Q: The target is acyl carrier protein from Bacillaceae, and the binder is a 94-residue minibinder.

Target sequence: MEKQEMLKVIQSSITSFTSLKAEKINFNSDMSGDLALDSTDRVELVLDLEEKFKISIPQDDYSWCKTIDDVITLIGKIQNSQEVSQ

Starting binder: SNLSPEERNRLKREEVNNEMRKFRAHLEQMKKDPSATPEQILHRVQMYLKLFQDELAEIKREGYADDVVKLMEGYIEQVKAVVEEWKGKAKAAQ

Modelled complex:
Amino acid sequence: MEKQEMLKVIQSSITSFTSLKAEKINFNSDMSGDLALDSTDRVELVLDLEEKFKISIPQDDYSWCKTIDDVITLIGKIQNSQEVSQ
Amino acid sequence: SNLSPEERNRLKREEVNNEMRKFRAHLEQMKKDPSATPEQILHRVQMYLKLFQDELAEIKREGYADDVVKLMEGYIEQVKAVVEEWKGKAKAAQ
Repeated sequence: MEKQEMLKVIQSSITSFTSLKAEKINFNSDMSGDLALDSTDRVELVLDLEEKFKISIPQDDYSWCKTIDDVITLIGKIQNSQEVSQ
Repeated sequence: SNLSPEERNRLKREEVNNEMRKFRAHLEQMKKDPSATPEQILHRVQMYLKLFQDELAEIKREGYADDVVKLMEGYIEQVKAVVEEWKGKAKAAQ
């Protein structure tokens, strides 16, 4: 999946449980600093993304993510790993 | 910064309290969802535990007062208890 398509999915997810508008959510947006997502918001996000992308996101890997691009990169890595181990 | 140490600590305590309140509300919502399995609930609670533990590490690193540290440690113990509860429920569902 293209990074831009992943961004749109993440925008849809974040706007579904926050008051943020999609145009405020970009690749280089810092989840804490720019988007003001607290720890519970970040848990809500990762869980929704696991469902939407049909993946399991390791807790340790997600905790290192700071920006939306970090999350997209992590998802892409996990998806590639699943495809190899089919 | 224009915040006194006391104001900075007070705001952090409010933030931590708000996060725990949100966690409890979300947990209650998950328990009411008939499509949520015990394994899915367990996974969600474990994700909260990890993120709260990472936040505690930041609280310690950033030098917040001991009462803030102890508040977060207390909440983490409560979340650990919820993890153990749902481990039992997930095992019973097998």

Where is the site?

A: It is a mostly helical, acidic surface on the target, running from Asp38, Ser39 and Thr40, past the hydrophobic Val43, Val46 and Leu47, to the stretch from Ile57 to Tyr62. All structures and binding outcomes here are computational predictions, and none has been measured.

Q: What does the first binder substitution, M47Y, do?

A: Met47, on helix 2, has no contacts to assign because the starting binder cannot be placed reliably. The variant comes out far ahead in the prediction and becomes the parent sequence. Tyr47 lies against the target's Val43, Val46, Leu47 and Gln59, hydrogen bonds to the Ile57 backbone, and bonds through its own backbone to Gln59. Covering this hydrophobic patch probably helps settle the binder.

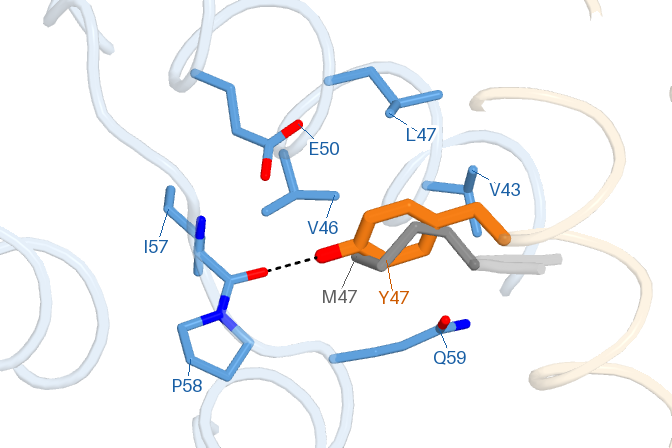
M47Y near target Val43, Val46, Leu47, Ile57 and Gln59, with the old side chain gray, the new one orange and target residues blue. Each close-up shows one of several predicted models, with close polar atoms joined by dashes; the text follows the consensus of the predictions, so the two can differ.

Q: What about E55R, further along helix 2?

A: Glu55 hydrogen bonds to the target's Ser39. With arginine, the design is expected to be a much weaker binder. Arg55 only grazes the serine, which suggests that a hydrogen bond acceptor suits this spot better than a long, positive donor.

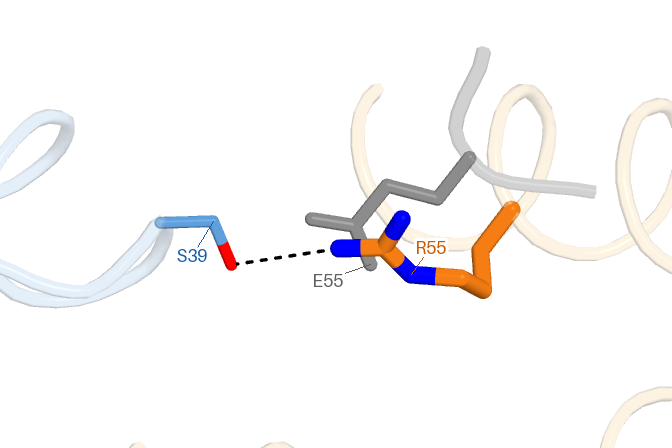
E55R beside target Ser39.

Q: And L51A, on the same helix?

A: Leu51 rests against target Ser39 and Val43. Alanine comes out ahead and joins the parent sequence. It makes only glancing contact with those residues and target Gln59, but the binder's Glu19 now meets target Asp38 and hydrogen bonds to Ser39 and Thr40. The smaller side chain may let helix 1 seat more closely.

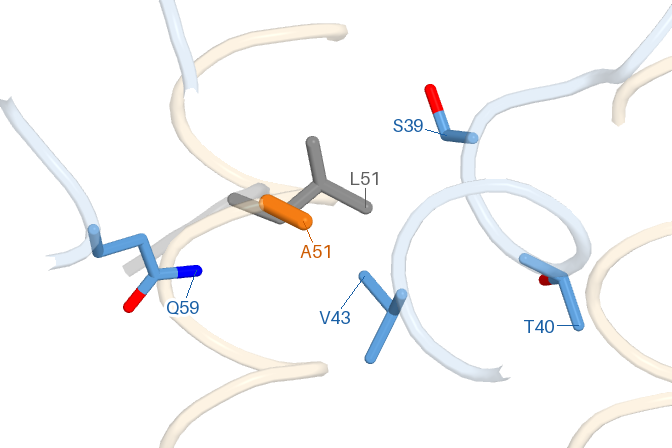
L51A with target Ser39, Thr40, Val43 and Gln59.

Q: How do K22A, F23W and A51Y fare together?

A: On helix 1, Lys22 forms salt bridges with target Asp38 and Asp41 and leans on Thr40, which the binder's Phe23 just brushes. Ala51 skims the target around Val43. The prediction puts this variant far behind, with no dependable binding arrangement. Lost charge pairing and crowding are both plausible, but the round cannot separate them.

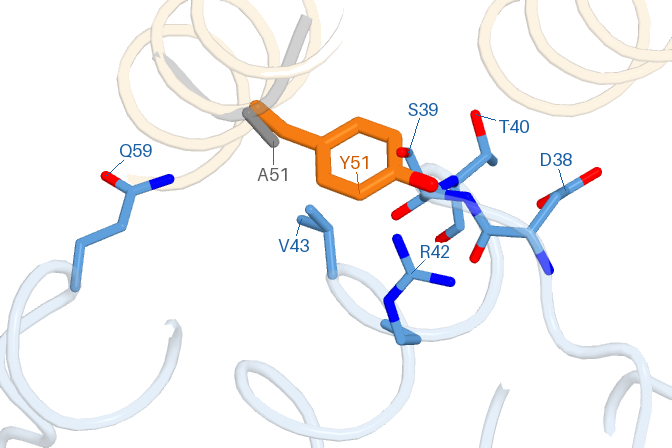
A51Y overlaid on the parent's pose, near target Ser39, Thr40, Val43 and Gln59.

Q: What happens with E19M?

A: Glu19, on helix 1, lies along target Asp38, Ser39 and Thr40, despite sharing the aspartate's charge. It hydrogen bonds to the Ser39 backbone, and its own backbone bonds to Thr40. Methionine comes out behind. It keeps the packing and the Thr40 bond but loses the Ser39 bond, which seems worth more than relief from repulsion.

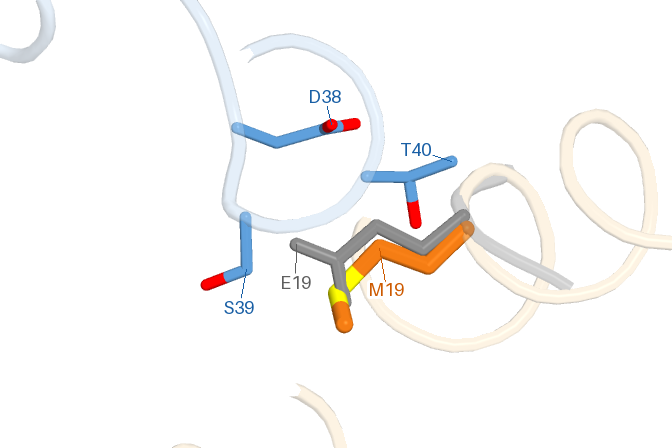
E19M beside target Asp38, Ser39 and Thr40.

Q: And exchanging one aromatic for another, Y48W?

A: Tyr48, on helix 2, covers target Thr40 and Val43 and hydrogen bonds to Glu44. Predicted binding is much weaker. Tryptophan keeps the packing but not the bond, and the binder's Arg44 loses its salt bridge to target Glu44, although binder His26 gains a hydrogen bond there. The tyrosine hydroxyl may help organize this polar cluster.

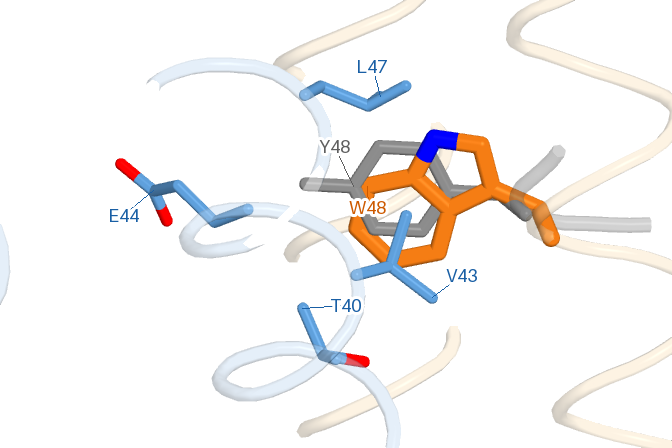
Y48W with target Thr40, Val43, Glu44 and Leu47.

Q: What comes of E19N, F52L and E55H?

A: Glu19 and Glu55 both hydrogen bond to target Ser39, while Phe52 scarcely reaches Thr40. This combination falls far behind in the prediction. Asn19 contacts and bonds to target Thr40, Leu52 has no consistent partner, and His55 only brushes Ser39. Losing both serine bonds is a likely cause, though no single substitution can be blamed.

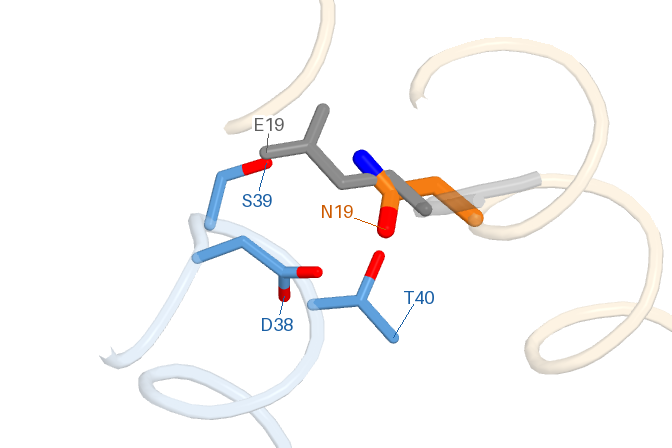
E19N near target Asp38, Ser39 and Thr40.

Q: What does K22Q do alone?

A: Lys22 pairs with target Asp38 and Asp41 and touches Thr40. The glutamine variant is expected to be a weaker binder. Gln22 keeps only the Thr40 contact. Elsewhere, the binder's Gln46 and Phe52 gain contacts while Glu19 and Tyr47 lose some, but the missing salt bridges are the simplest explanation.

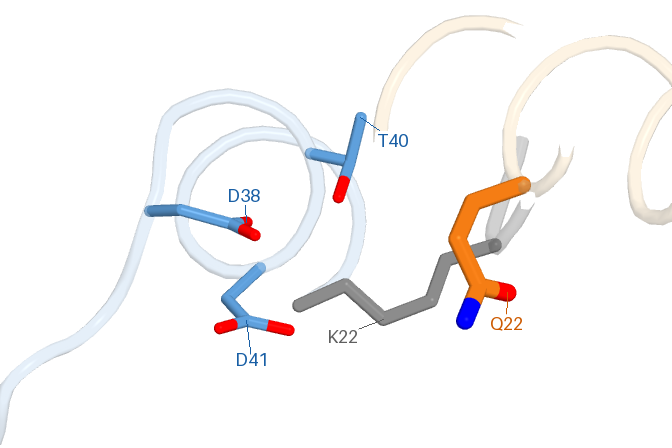
K22Q with target Asp38, Thr40 and Asp41.

Q: How about reversing a charge with E19K?

A: Glu19 sits near the negative Asp38 of the target while bonding to Ser39 and Thr40. Lysine comes out far behind. It hardly reaches Asp38 or Thr40, and the binder also loses the bonds from Arg44 and Tyr48 to target Glu44 and from Glu55 to target Ser39. Local hydrogen bond geometry apparently matters more here than opposing the target's charge.

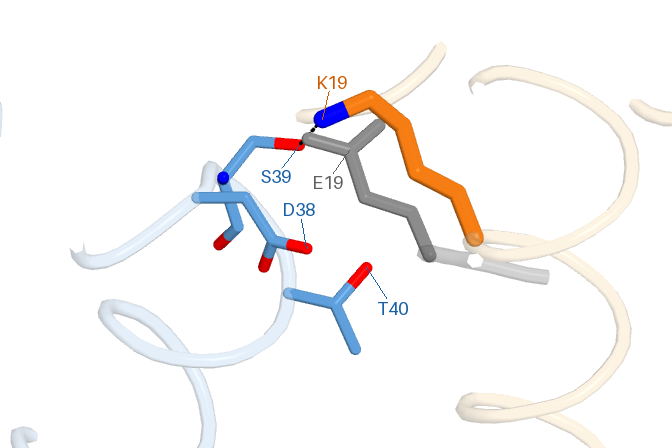
E19K alongside target Asp38, Ser39 and Thr40.

Q: What if R44M, Y47N and E55S come together?

A: Along helix 2, Arg44 pairs with target Glu44 and touches Leu47, Tyr47 covers the hydrophobic patch, and Glu55 bonds to target Ser39. The result is far behind the parent sequence, and the model finds no trustworthy placement. Disturbing contacts all along the helix may remove too much at once.

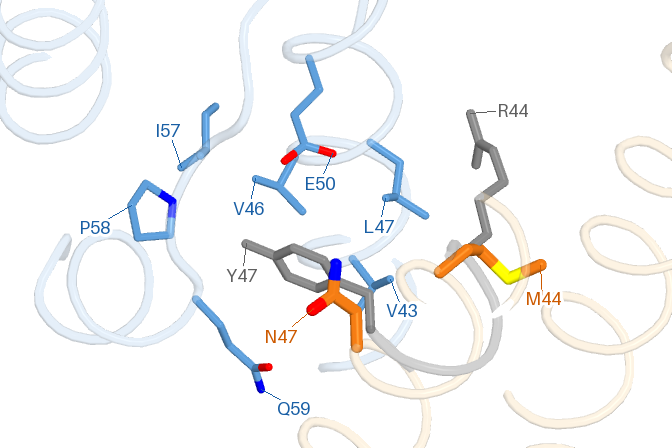
Y47N and R44M, with target Val43, Val46, Leu47 and Gln59.

Q: And E19Q with K22E and E55D?

A: Glu19 and Glu55 hold target Ser39, and Lys22 bridges target Asp38 and Asp41. Weaker binding is predicted. Gln19 and Asp55 both still bond to the serine, while Glu22 faces the like-charged aspartates but bonds to target Thr40. The binder's Gln46 also gains a backbone bond to target Gln59. These bonds may cushion the charge reversal, though the effects are entangled.

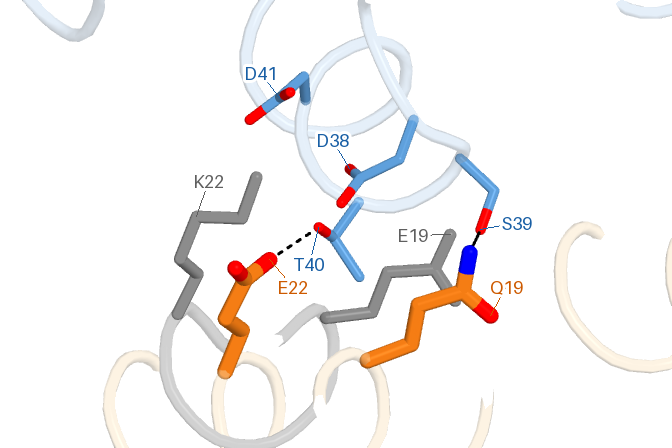
E19Q and K22E near target Asp38, Ser39, Thr40 and Asp41.

Q: What is the effect of K50R?

A: Lys50, on helix 2, lies against target Gln59 and forms a salt bridge with Asp60. The prediction is about level, so the parent sequence keeps lysine. Arginine makes the same contacts, suggesting that either positive side chain serves.

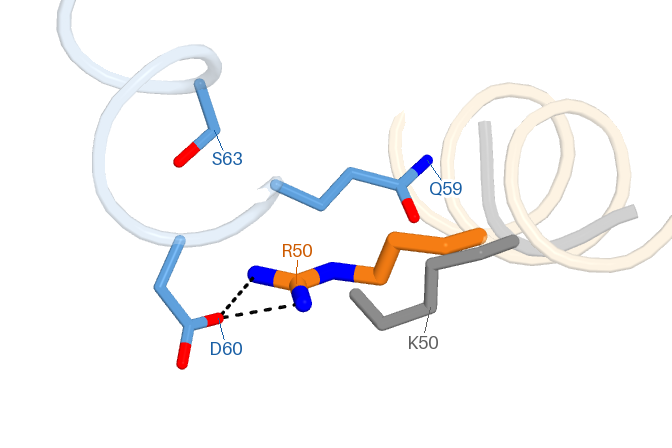
K50R with target Gln59, Asp60 and Ser63.

Q: How does K22L turn out?

A: Lys22 supplies the salt bridges to target Asp38 and Asp41. Leucine is expected to make a much weaker binder. It forms neither bridge and only skims target Thr40. Since glutamine costs less, a nonpolar group seems especially ill suited to this acidic corner.

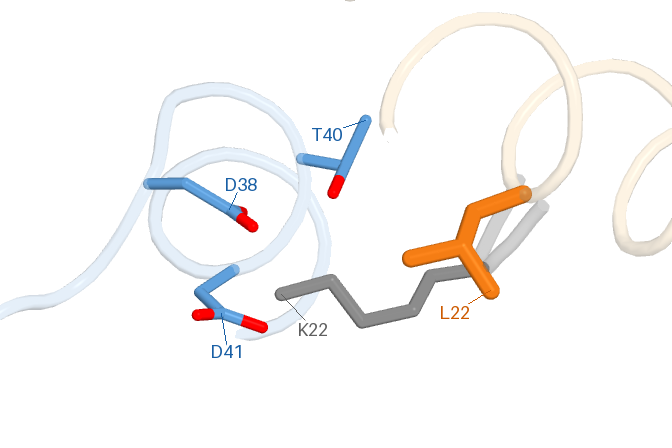
K22L beside target Asp38, Thr40 and Asp41.

Q: What about Y47T?

A: Tyr47 spans the hydrophobic patch and bonds to target Ile57 and Gln59. Threonine comes out roughly even and is not carried forward. It retains target Val43, Leu47 and Gln59, including the backbone bond, while giving up Val46 and Ile57. In this parent sequence, then, the ring and its longer reach appear dispensable.

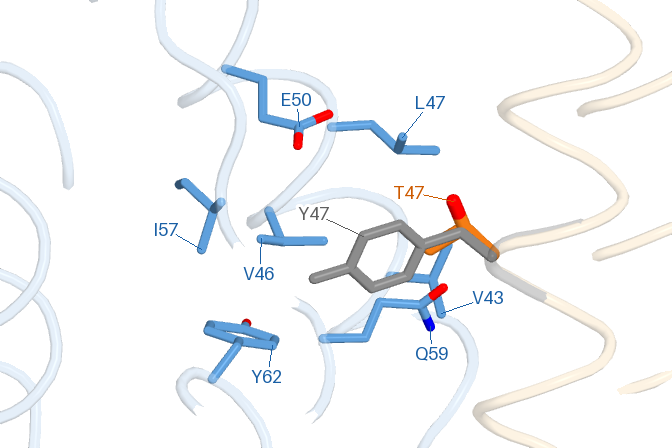
Y47T with target Val43, Val46, Leu47, Ile57 and Gln59.

Q: And R44Q?

A: Arg44 pairs with target Glu44 and rests on Leu47. Predicted binding hardly changes, and arginine stays. Gln44 keeps the leucine contact, while the binder's Tyr48 trades its Glu44 bond for packing on that leucine. The added packing may offset the lost polar contacts.

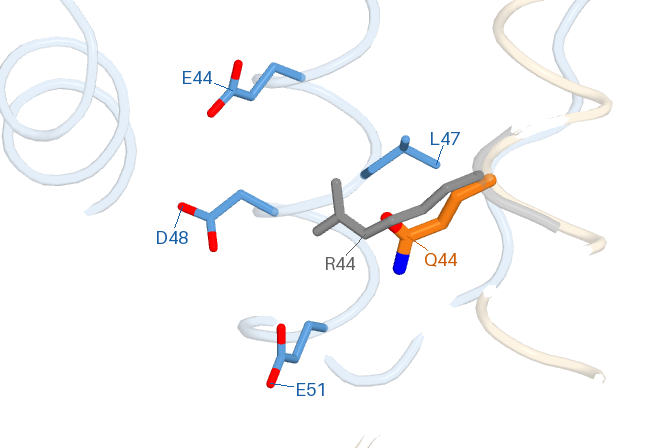
R44Q near target Glu44, Leu47, Asp48 and Glu51.

Q: What follows from H26L, Y47L and Y48K?

A: His26, on helix 1, touches target Glu44, Tyr47 covers the hydrophobic patch, and Tyr48 engages target Thr40, Val43 and Glu44. This variant lands far behind in the prediction and cannot be docked with confidence. Removing both tyrosines plausibly strips the middle of the interface, but each substitution's share is unknown.

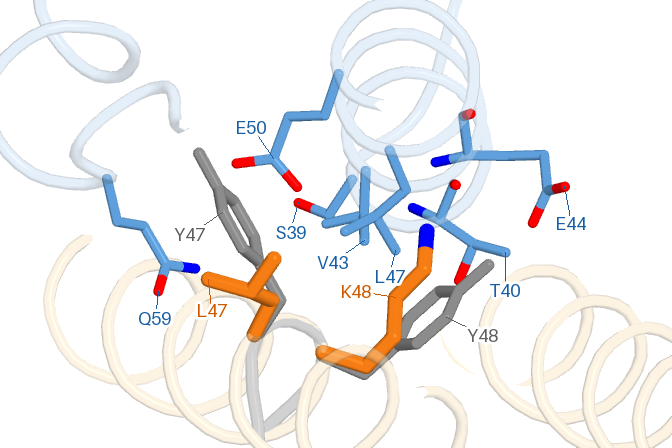
Y47L and Y48K overlaid on the parent's pose, with target Thr40, Val43, Glu44 and Leu47.

Q: What does H26N do?

A: His26 sits against target Glu44. Asparagine comes out neither ahead nor behind, so histidine remains. Asn26 keeps the contact and adds a hydrogen bond to that glutamate, perhaps gaining little because the bond replaces one to water.

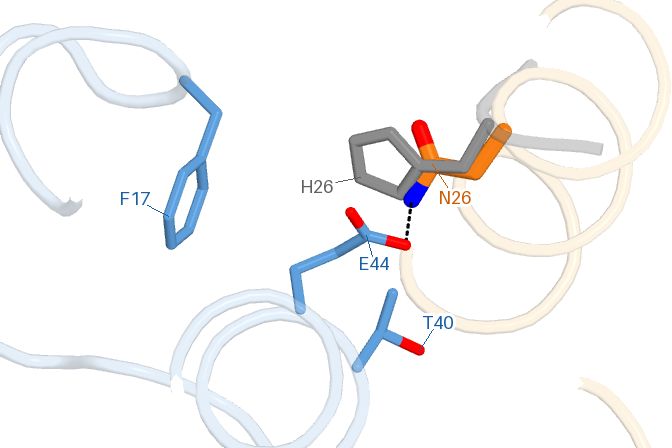
H26N with target Phe17, Thr40 and Glu44.

Q: How do H43Y, Y47R and Q78E fare?

A: His43, on helix 2, hydrogen bonds to target Glu50, Tyr47 occupies the hydrophobic patch, and Gln78, on helix 3, has no lasting target contact. This variant is expected to be a stronger binder, and all three substitutions enter the parent sequence. Tyr43 keeps the bond and adds packing against target Leu47 and Glu50. Arg47 still covers the patch and bonds to target Ile57 and Gln59, while adding a salt bridge to Glu50. Glu78 remains without a steady partner. Fuller engagement of target Glu50 is a reasonable explanation, but no substitution is isolated.

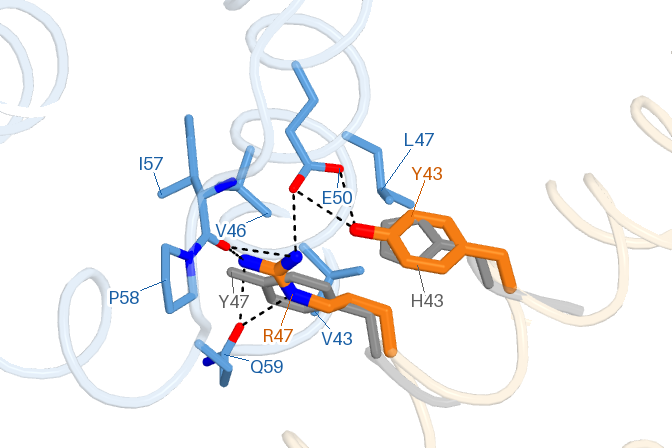
Y47R and H43Y near target Val43, Leu47, Glu50, Ile57 and Gln59.

Q: And R44M with Y48R and A51L?

A: Arg44 now pairs with target Glu44 and Glu51, Tyr48 engages target Thr40, Val43 and Glu44, and Ala51 lightly touches target Val43 and Gln59. The combination comes out far behind, with no reliable pose from which to read contacts. Losing Tyr48 and restoring bulk at 51 are likely contributors, given the single substitutions at those positions.

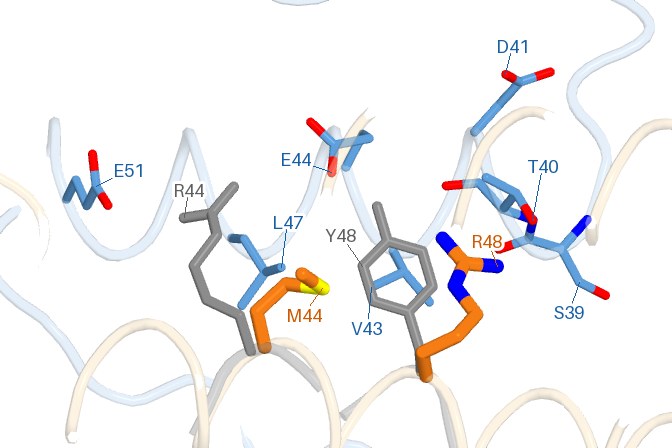
Y48R and R44M overlaid on the parent's pose, with target Thr40, Val43, Glu44 and Glu51.

Q: Which design leads overall?

A: The one carrying H43Y, M47R, L51A and Q78E relative to the start. It comes out far ahead of the starting binder, with a confidently predicted interface.

Its sequence: SNLSPEERNRLKREEVNNEMRKFRAHLEQMKKDPSATPEQILYRVQRYLKAFQDELAEIKREGYADDVVKLMEGYIEEVKAVVEEWKGKAKAAQ

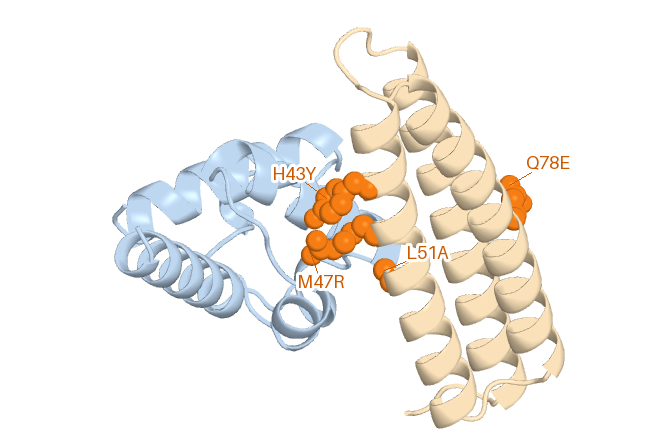
The whole final complex, with the target pale blue, the binder pale orange and side chains that differ from the start as orange spheres.

Q: So what does this target want from a binder?

A: The predictions favor a covered hydrophobic patch bordered by well-placed polar partners. Binder position 47 lies over target Val43 and Leu47, where tyrosine and threonine perform similarly and arginine also reaches Glu50, alongside binder Tyr43. Next to it, they favor tyrosine at 48 for packing and hydrogen bonding, and a small residue at 51.

Around the target's Asp38 to Asp41, they favor a positive lysine at binder position 22 and glutamates at 19 and 55 to accept hydrogen bonds from Ser39. There is more latitude at binder position 50, with lysine or arginine, at 44, with arginine or glutamine, and at 26, with histidine or asparagine.

The predictions argue against bulk at 51, tryptophan at 48 and removing the charge at 22. They also disfavor adding positive charge simply because the target is acidic: lysine at 19 and arginine at 55 each give up specific hydrogen bonds and are expected to bind much more weakly.